# Variants of an antibody Fv against a Bacillales CDI immunity protein

The target is a CDI immunity protein domain-containing protein from Bacillales: MLIDKQPVIQDFFSFLKSDLLDVLECLSNGEPWQDHMMGYELPEHSEENEFKEGIMIFINTSSYNEIIMKSTDFYDCLKEICVEFIGENPEQKDQVNLLIDKIKVVLNL

The starting Fv is: VH: EVQLVESGGGLVQPGGSLRLSCAASGFTFSYYFMNWVRQAPGKGLEWVSWITSRKNDTYYADSVKGRFTISRDNAKNSLSLQMNSLRDEDTAVYYCARDYRPSLPGSAKVWGQGTTVTVSS VL: DIQMTQSPSSVSASVGDRVTITCRASQGINNYLAWYQQKPGKAPKFLIYAASKLASGVPSRFSGSGSGTDFTLTISSLQPEDFATYYCLQNATDTPTFGGGTKVEIK

Predicted structure:
């Protein structure tokens, strides 16, 4: 569950919600995404060997933080935030669920 | 191989204009923030300008605000710096640089060879 | 703009020496501090980000420490290829600024 994760992971997914549809579209196309505060990089697009082991996430809060997540953990945290988003935006449910299904395939899960 | 190649430097009179270009190859250009950094002869480094990857937000050092314009063309993998109202103190080697970490400007790992701008009467 | 003050301006050292370079910010910058190495006629080389994280491919004899306003770059055992000028840079604001540089030269 997201609440049991390290602070950097909790912050990343909490802030992600404001850009969720854009992020889901990038993920479903196998593309990295970032803005001024935060982002992720998929292992197949990483130029660094240590980042090819998972999905790198990073966030600027009071300090810069980064961590590598297993794809399964990333996906589970993402689904949790999607459930929250759908609860707040029920008209988006079908779009979010379609994108989540595409992302499962992109992440080989 | 990841590569940045600057061009467009030269000799120009005070008050003149130049446009610098940077050609990028070997990486997905649209994913990275890009930077211009300069170094005057015998002096230290100065961060001149940087631009975000997708929203094209632009940022400038106070010394160049209103005179310089950074831009990018993600379809052509190119970064540009339009320099207007040039002054003697703008004389420097200008470097194009790509960030090491997205969203961390000032983390420039990939650098070009530099292009020299000389502002002199 | 945030002013970055490096010290010393130069240091004379021998191969194998421990070298320490300091950088002070005019205001708090949390961990938003990078270190660069530059050799004459070359573009800068990125060493350290977020005050203490080594960039990929940088030798482990380089280390960074500090938070807030006071930062240190340490070379634990100086090698011949480490003679260069070192710059700190703050990236806590939209206008990153370099320190004045520290030249490490052979004794």

Binder residues carry H: (heavy chain) or L: (light chain), and target residues have no prefix. Numbering runs sequentially along each chain.

The site combines an acidic patch at E47 and E48, a stretch from P32 to H36, and strands carrying F58, N60, Y64 and E66. The heavy chain covers the region around Q34, the light chain lies along N60 to E66, and CDR-H3 reaches between them. All structures and binding effects here come from computation, not experiment. Each mutant is compared with the reference, the best design so far.

## 1. H:S103→G

Mutant H:S103→G is predicted to be an improved binder. In CDR-H3, the serine rests on F58 and hydrogen-bonds to the D35 backbone and, through its own backbone, to N60. Glycine trades these for a backbone bond to Q34, while H:F33 reaches D35 and H:R54 forms a salt bridge with E31. Its flexibility may let the heavy chain settle better. This becomes the reference.

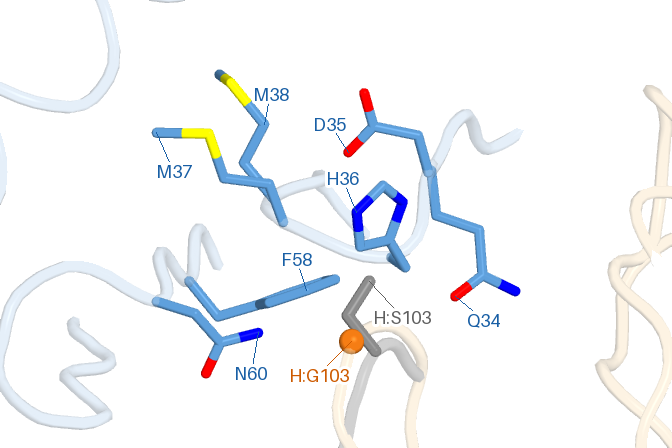
H:S103→G near Q34, D35, F58 and N60, with the old side chain gray, the new one orange and target residues blue. Each close-up shows one of several predicted models, with close polar atoms joined by dashes; the description keeps to bonds found in a majority of the models.

## 2. H:Y32→I

With H:Y32→I, computed binding goes down. This CDR-H1 tyrosine only grazes Q34 and E47, and isoleucine grazes Q34 alone. Such marginal contacts hardly explain the loss, though the ring may support the loop's shape. Tyrosine stays.

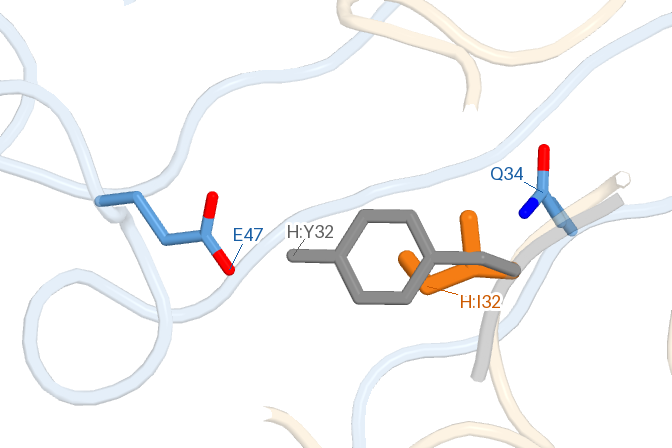
H:Y32→I beside Q34 and E47.

## 3. H:Y31→D

Following H:Y31→D, the Fv is expected to bind less tightly. Both residues lie against P32 from CDR-H1 and make a backbone hydrogen bond to Q34, but the mutant loses the H:R54 salt bridge to E31. An added carboxylate near that glutamate is plausibly unwelcome. The swap is dropped.

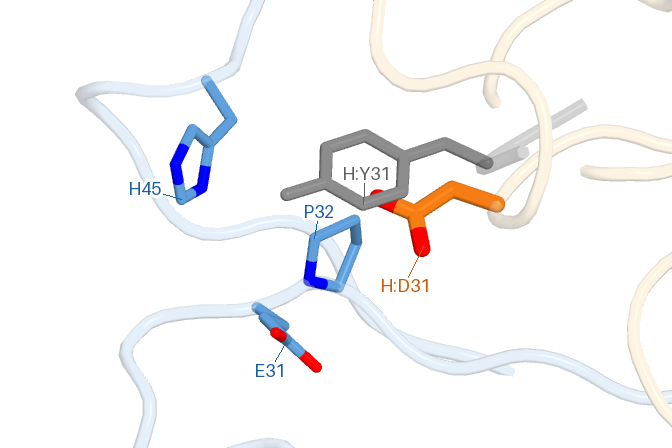
H:Y31→D with target E31, P32 and H45.

## 4. H:F33→Y

The modelled hold of H:F33→Y is neither firmer nor looser than the reference's. The CDR-H1 phenylalanine spans Q34, D35 and H36, whereas tyrosine keeps only Q34, and L:N30 picks up S63. The hydroxyl brings no evident benefit, so phenylalanine stays.

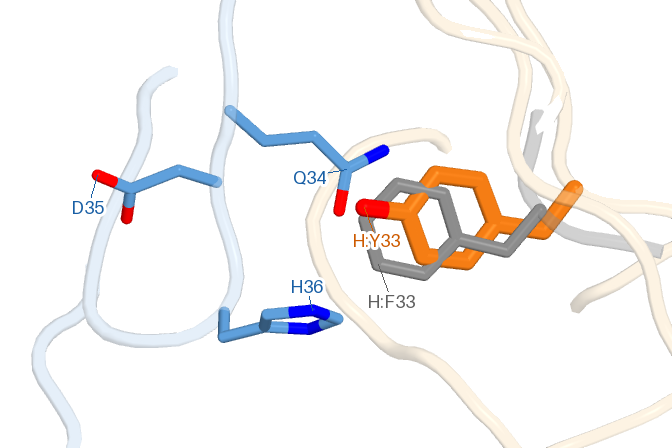
H:F33→Y alongside Q34, D35 and H36.

## 5. H:S53→N + L:N30→S

Mutant H:S53→N + L:N30→S behaves as an improved binder in the prediction. In CDR-H2, either residue at H:53 merely brushes Q34. In CDR-L1, the new serine keeps the hydrogen bond to the S62 backbone while its packing moves from S62 to S63. A shorter polar side chain may suit that loop, but neither swap is tested alone, so neither can take the credit. Both enter the reference.

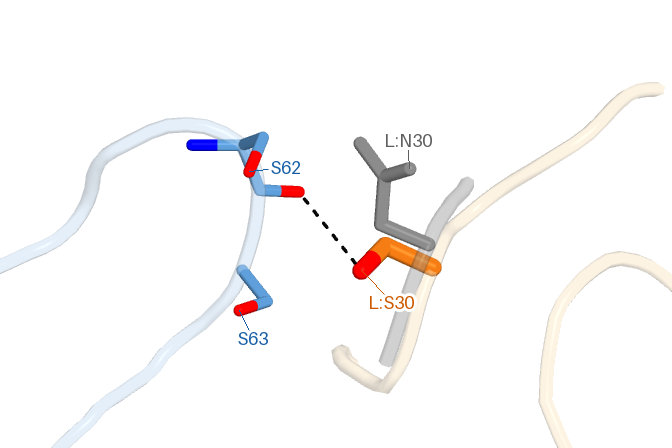
L:N30→S next to S62 and S63.

## 6. H:R98→I

H:R98→I lowers predicted binding. The arginine at the base of CDR-H3 forms a salt bridge with E47, while isoleucine finds no lasting partner. H:P102 gains F58, but H:R101, L:N31 and L:A50 each lose a contact with Y64. The cost probably reflects both the missing charge pair and this wider shift. Arginine is kept.

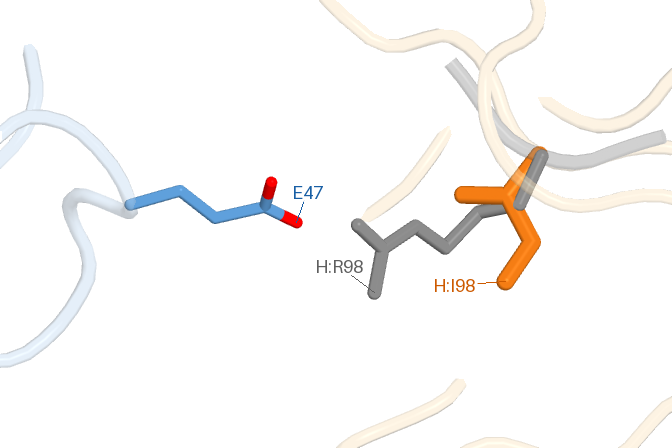
H:R98→I opposite E47.

## 7. L:Y49→W

After L:Y49→W, the Fv is predicted to bind less tightly. This framework tyrosine lies against Y64 and E66 and hydrogen-bonds to the latter. Tryptophan retains only Y64. Elsewhere, L:N31 and L:S56 lose packing against Y64 and E48 respectively, although H:Y100 gains a bond to E48. The phenol seems to fit the carboxylate better than the bulkier indole does, and it stays.

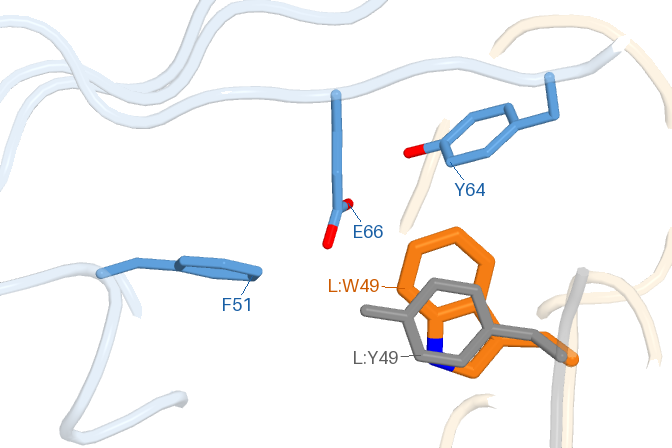
L:Y49→W among F51, Y64 and E66.

## 8. H:P102→Y

Against the reference, the computed grip of H:P102→Y is about the same. The CDR-H3 proline touches P32 and E41, and tyrosine adds Q34 and F58. H:Y100 gains a hydrogen bond to E48 as H:R101 loses one to Y64. Covering more surface yields no net advantage, so proline remains.

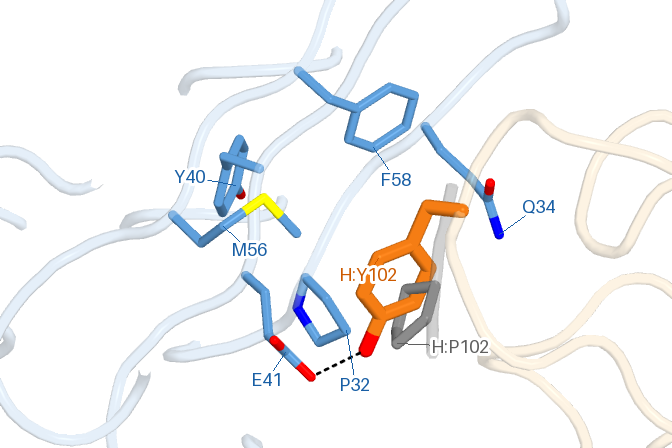
H:P102→Y with P32, Q34, E41 and F58.

## 9. H:Y31→L

Mutant H:Y31→L is modelled as a severely compromised binder. In the current reference, the tyrosine contacts target E31, P32 and H45. Leucine keeps the first two and the backbone bond to Q34 but misses H45. L:S30 also leaves S63, while H:G103 gains a backbone bond to N60. Since aspartate also does poorly, the aromatic ring's size and shape appear to matter, and tyrosine is retained.

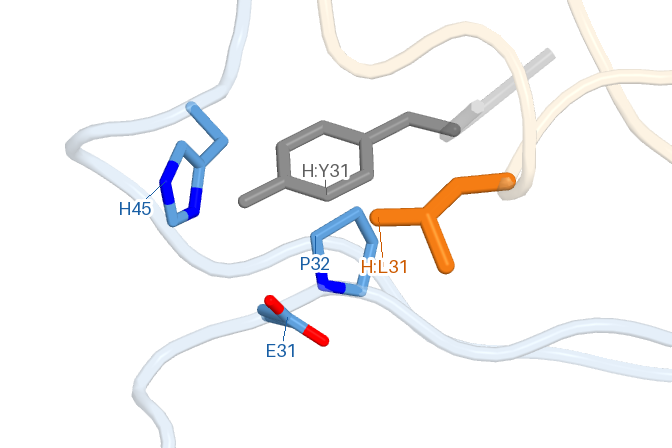
H:Y31→L against target E31, P32 and H45.

## 10. H:R101→I

H:R101→I leaves computed binding flat. This CDR-H3 arginine looks important: it lies across E41, F51 and M56, hydrogen-bonds to Y64 and pairs with E66. Isoleucine keeps only E41, and L:Y32 loses its bond to N60. New packing of H:P102 against F58 and Y64 may compensate, or the salt bridge may barely repay the cost of shedding water. The reference is unchanged.

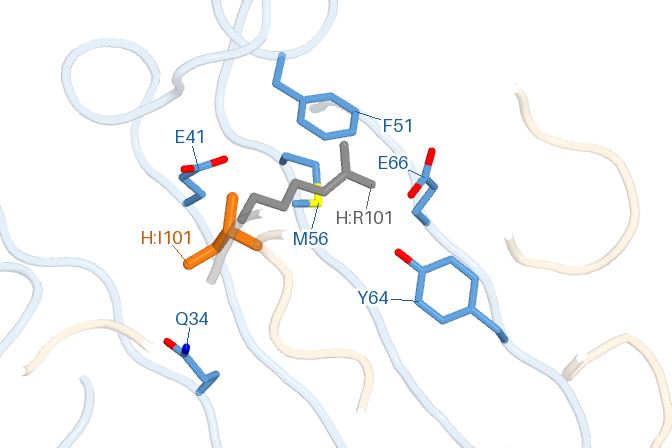
H:R101→I amid E41, F51, M56, Y64 and E66.

## 11. H:Y31→E + L:N31→F

Following H:Y31→E + L:N31→F, the Fv is expected to bind far less tightly. The swaps remove the ring beside P32 and a CDR-L1 asparagine that touches S63 and Y64 and bonds to the Y64 backbone. The mutant cannot be placed reliably on the target, so its contacts are unknown. The result fits the earlier losses at H:31, but the phenylalanine may contribute too. Neither swap is kept.

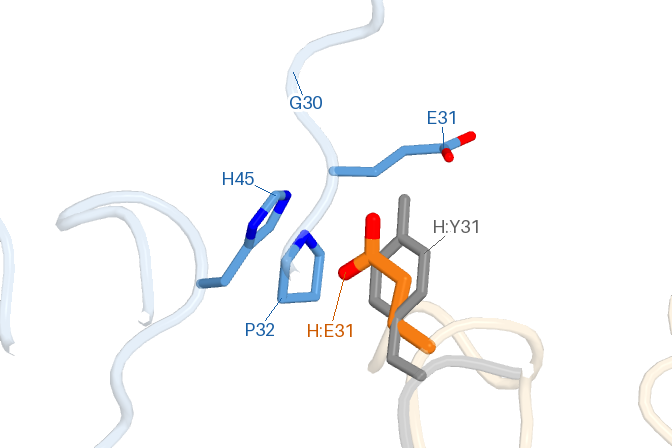
H:Y31→E near target G30, E31, P32 and H45.

## 12. H:N53→M

The predicted hold of H:N53→M is looser than the reference's. Methionine sits against Q34, which asparagine only skims, so the contacts do not explain the loss. Perhaps this CDR-H2 position prefers a small polar residue. Asparagine stays.

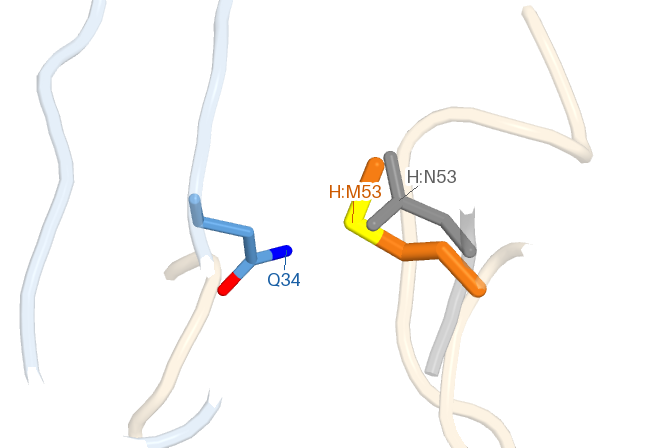
H:N53→M beside Q34.

## 13. L:N31→D

Mutant L:N31→D is computed to be equivalent to the reference. The similarly shaped aspartate preserves the S63 contact and the bond to the Y64 backbone, while packing against Y64 passes to L:K53. L:S30 loses S63 and L:Y32 loses its N60 bond, without apparent net cost. The swap is not carried forward.

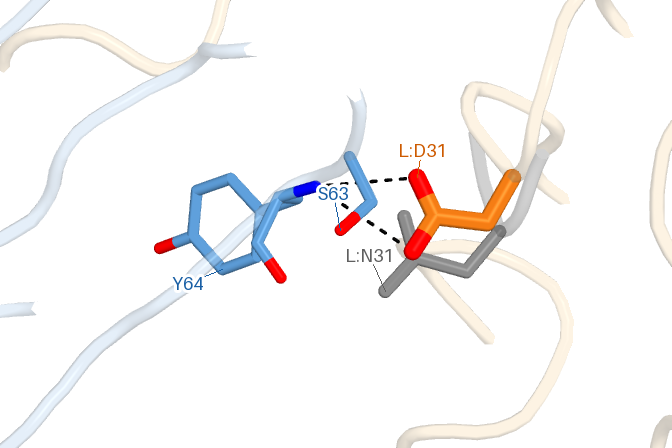
L:N31→D next to S63 and Y64.

## 14. L:Y32→N

With L:Y32→N, predicted binding goes up. The CDR-L1 tyrosine presses against N60, S63 and Y64, hydrogen-bonding to N60 and to the backbones of T61, S63 and Y64. Asparagine keeps just the N60 bond, and H:G103 loses its backbone bond to Q34. These losses do not account for a gain, though the ring may have crowded the target's loop. This mutant becomes the reference.

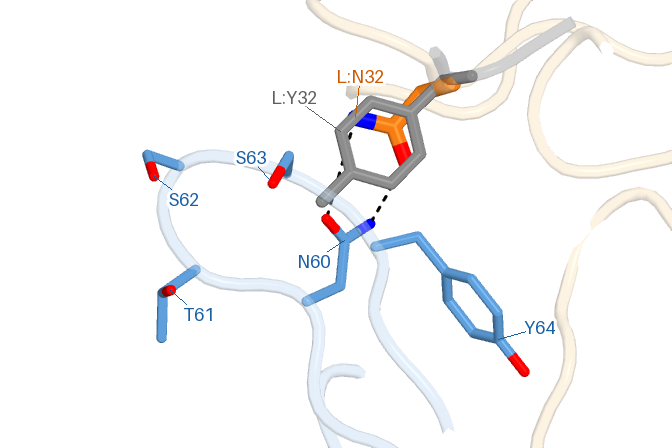
L:Y32→N facing N60, T61, S62, S63 and Y64.

## 15. H:P105→Q

After H:P105→Q, the Fv is expected to bind about as tightly as the reference. The proline has only a glancing contact with H36, and glutamine makes no persistent one. This part of CDR-H3 apparently tolerates losing the rigid ring, but the swap is not adopted.

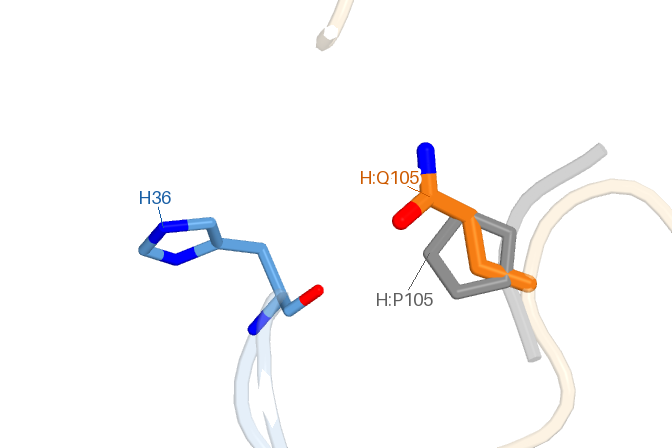
H:P105→Q near target H36.

## 16. L:N91→T

The modelled grip of L:N91→T is neither stronger nor weaker. Neither side chain engages the target consistently from CDR-L3, which likely explains the indifference. Asparagine remains.

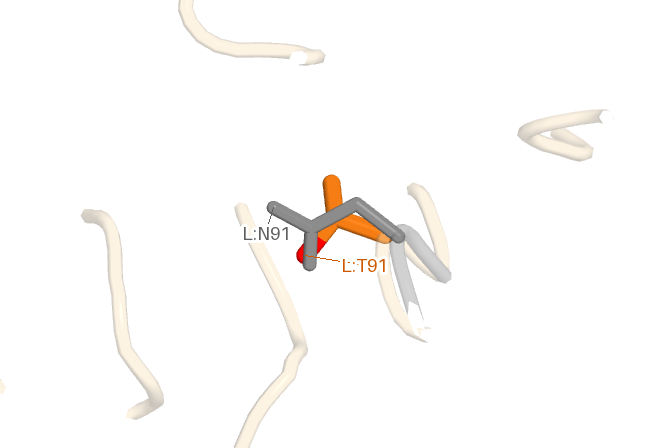
L:N91→T, with no target residue close enough to draw.

## 17. H:N56→G

Mutant H:N56→G is predicted to behave like the reference. This CDR-H2 position has no stable target contact before or after, so removing its side chain seems to cost nothing. The reference stands.

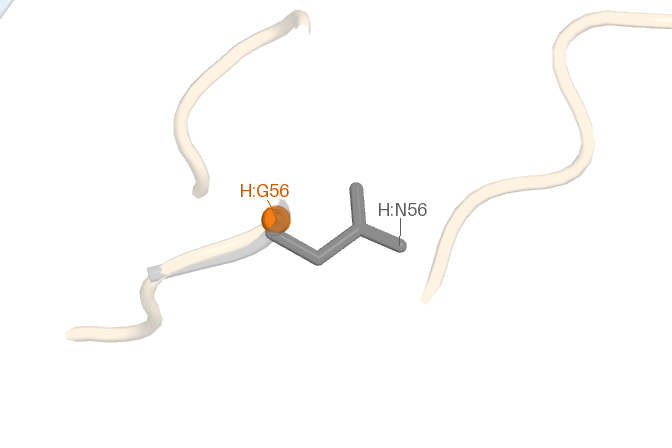
H:N56→G, with no target residue near enough to show.

## The best design

The top-ranked design is mutant 14, which carries H:S53→N + H:S103→G + L:N30→S + L:Y32→N. It is predicted to bind far better than the start, and its interface is modelled with confidence.

Its sequence is: VH: EVQLVESGGGLVQPGGSLRLSCAASGFTFSYYFMNWVRQAPGKGLEWVSWITNRKNDTYYADSVKGRFTISRDNAKNSLSLQMNSLRDEDTAVYYCARDYRPGLPGSAKVWGQGTTVTVSS VL: DIQMTQSPSSVSASVGDRVTITCRASQGISNNLAWYQQKPGKAPKFLIYAASKLASGVPSRFSGSGSGTDFTLTISSLQPEDFATYYCLQNATDTPTFGGGTKVEIK

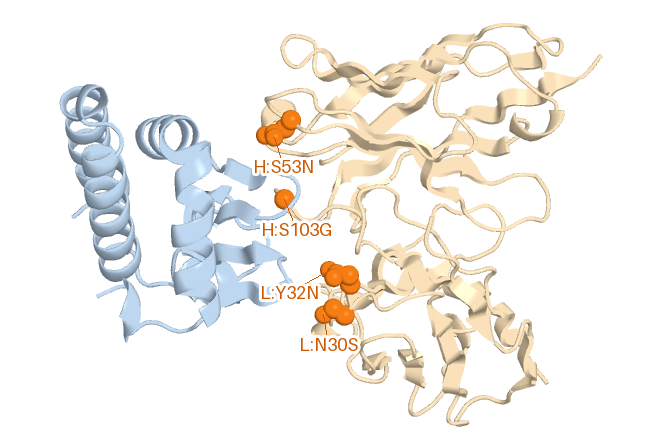
The whole final complex, with the target pale blue, the binder pale orange and side chains that differ from the start as orange spheres.

## What this target wants

The predictions favor three anchors: tyrosine at H:31 against target E31, P32 and H45, arginine at H:98 paired with E47, and tyrosine at L:49 resting on Y64 and bonding to E66. They also favor tyrosine over isoleucine at H:32, despite its slight contact. In the best design, H:R54 and H:K109 meet E31 and E48 with complementary charge, though neither is tested by a swap.

Around these anchors, the models prefer small residues: glycine at H:103 and asparagine at L:32, bonded to N60. Serine at L:30 and asparagine at H:53 are supported as a pair. Positions H:33, H:56, H:101, H:102, H:105 and L:91 tolerate the one swap tried at each, and L:31 accepts aspartate.

The predictions argue against acidic or aliphatic replacements for H:Y31, removing the charge at H:98, tryptophan at L:49 and methionine at H:53. They favor keeping the anchors and surrounding them with compact side chains over adding bulk simply to touch more of the target.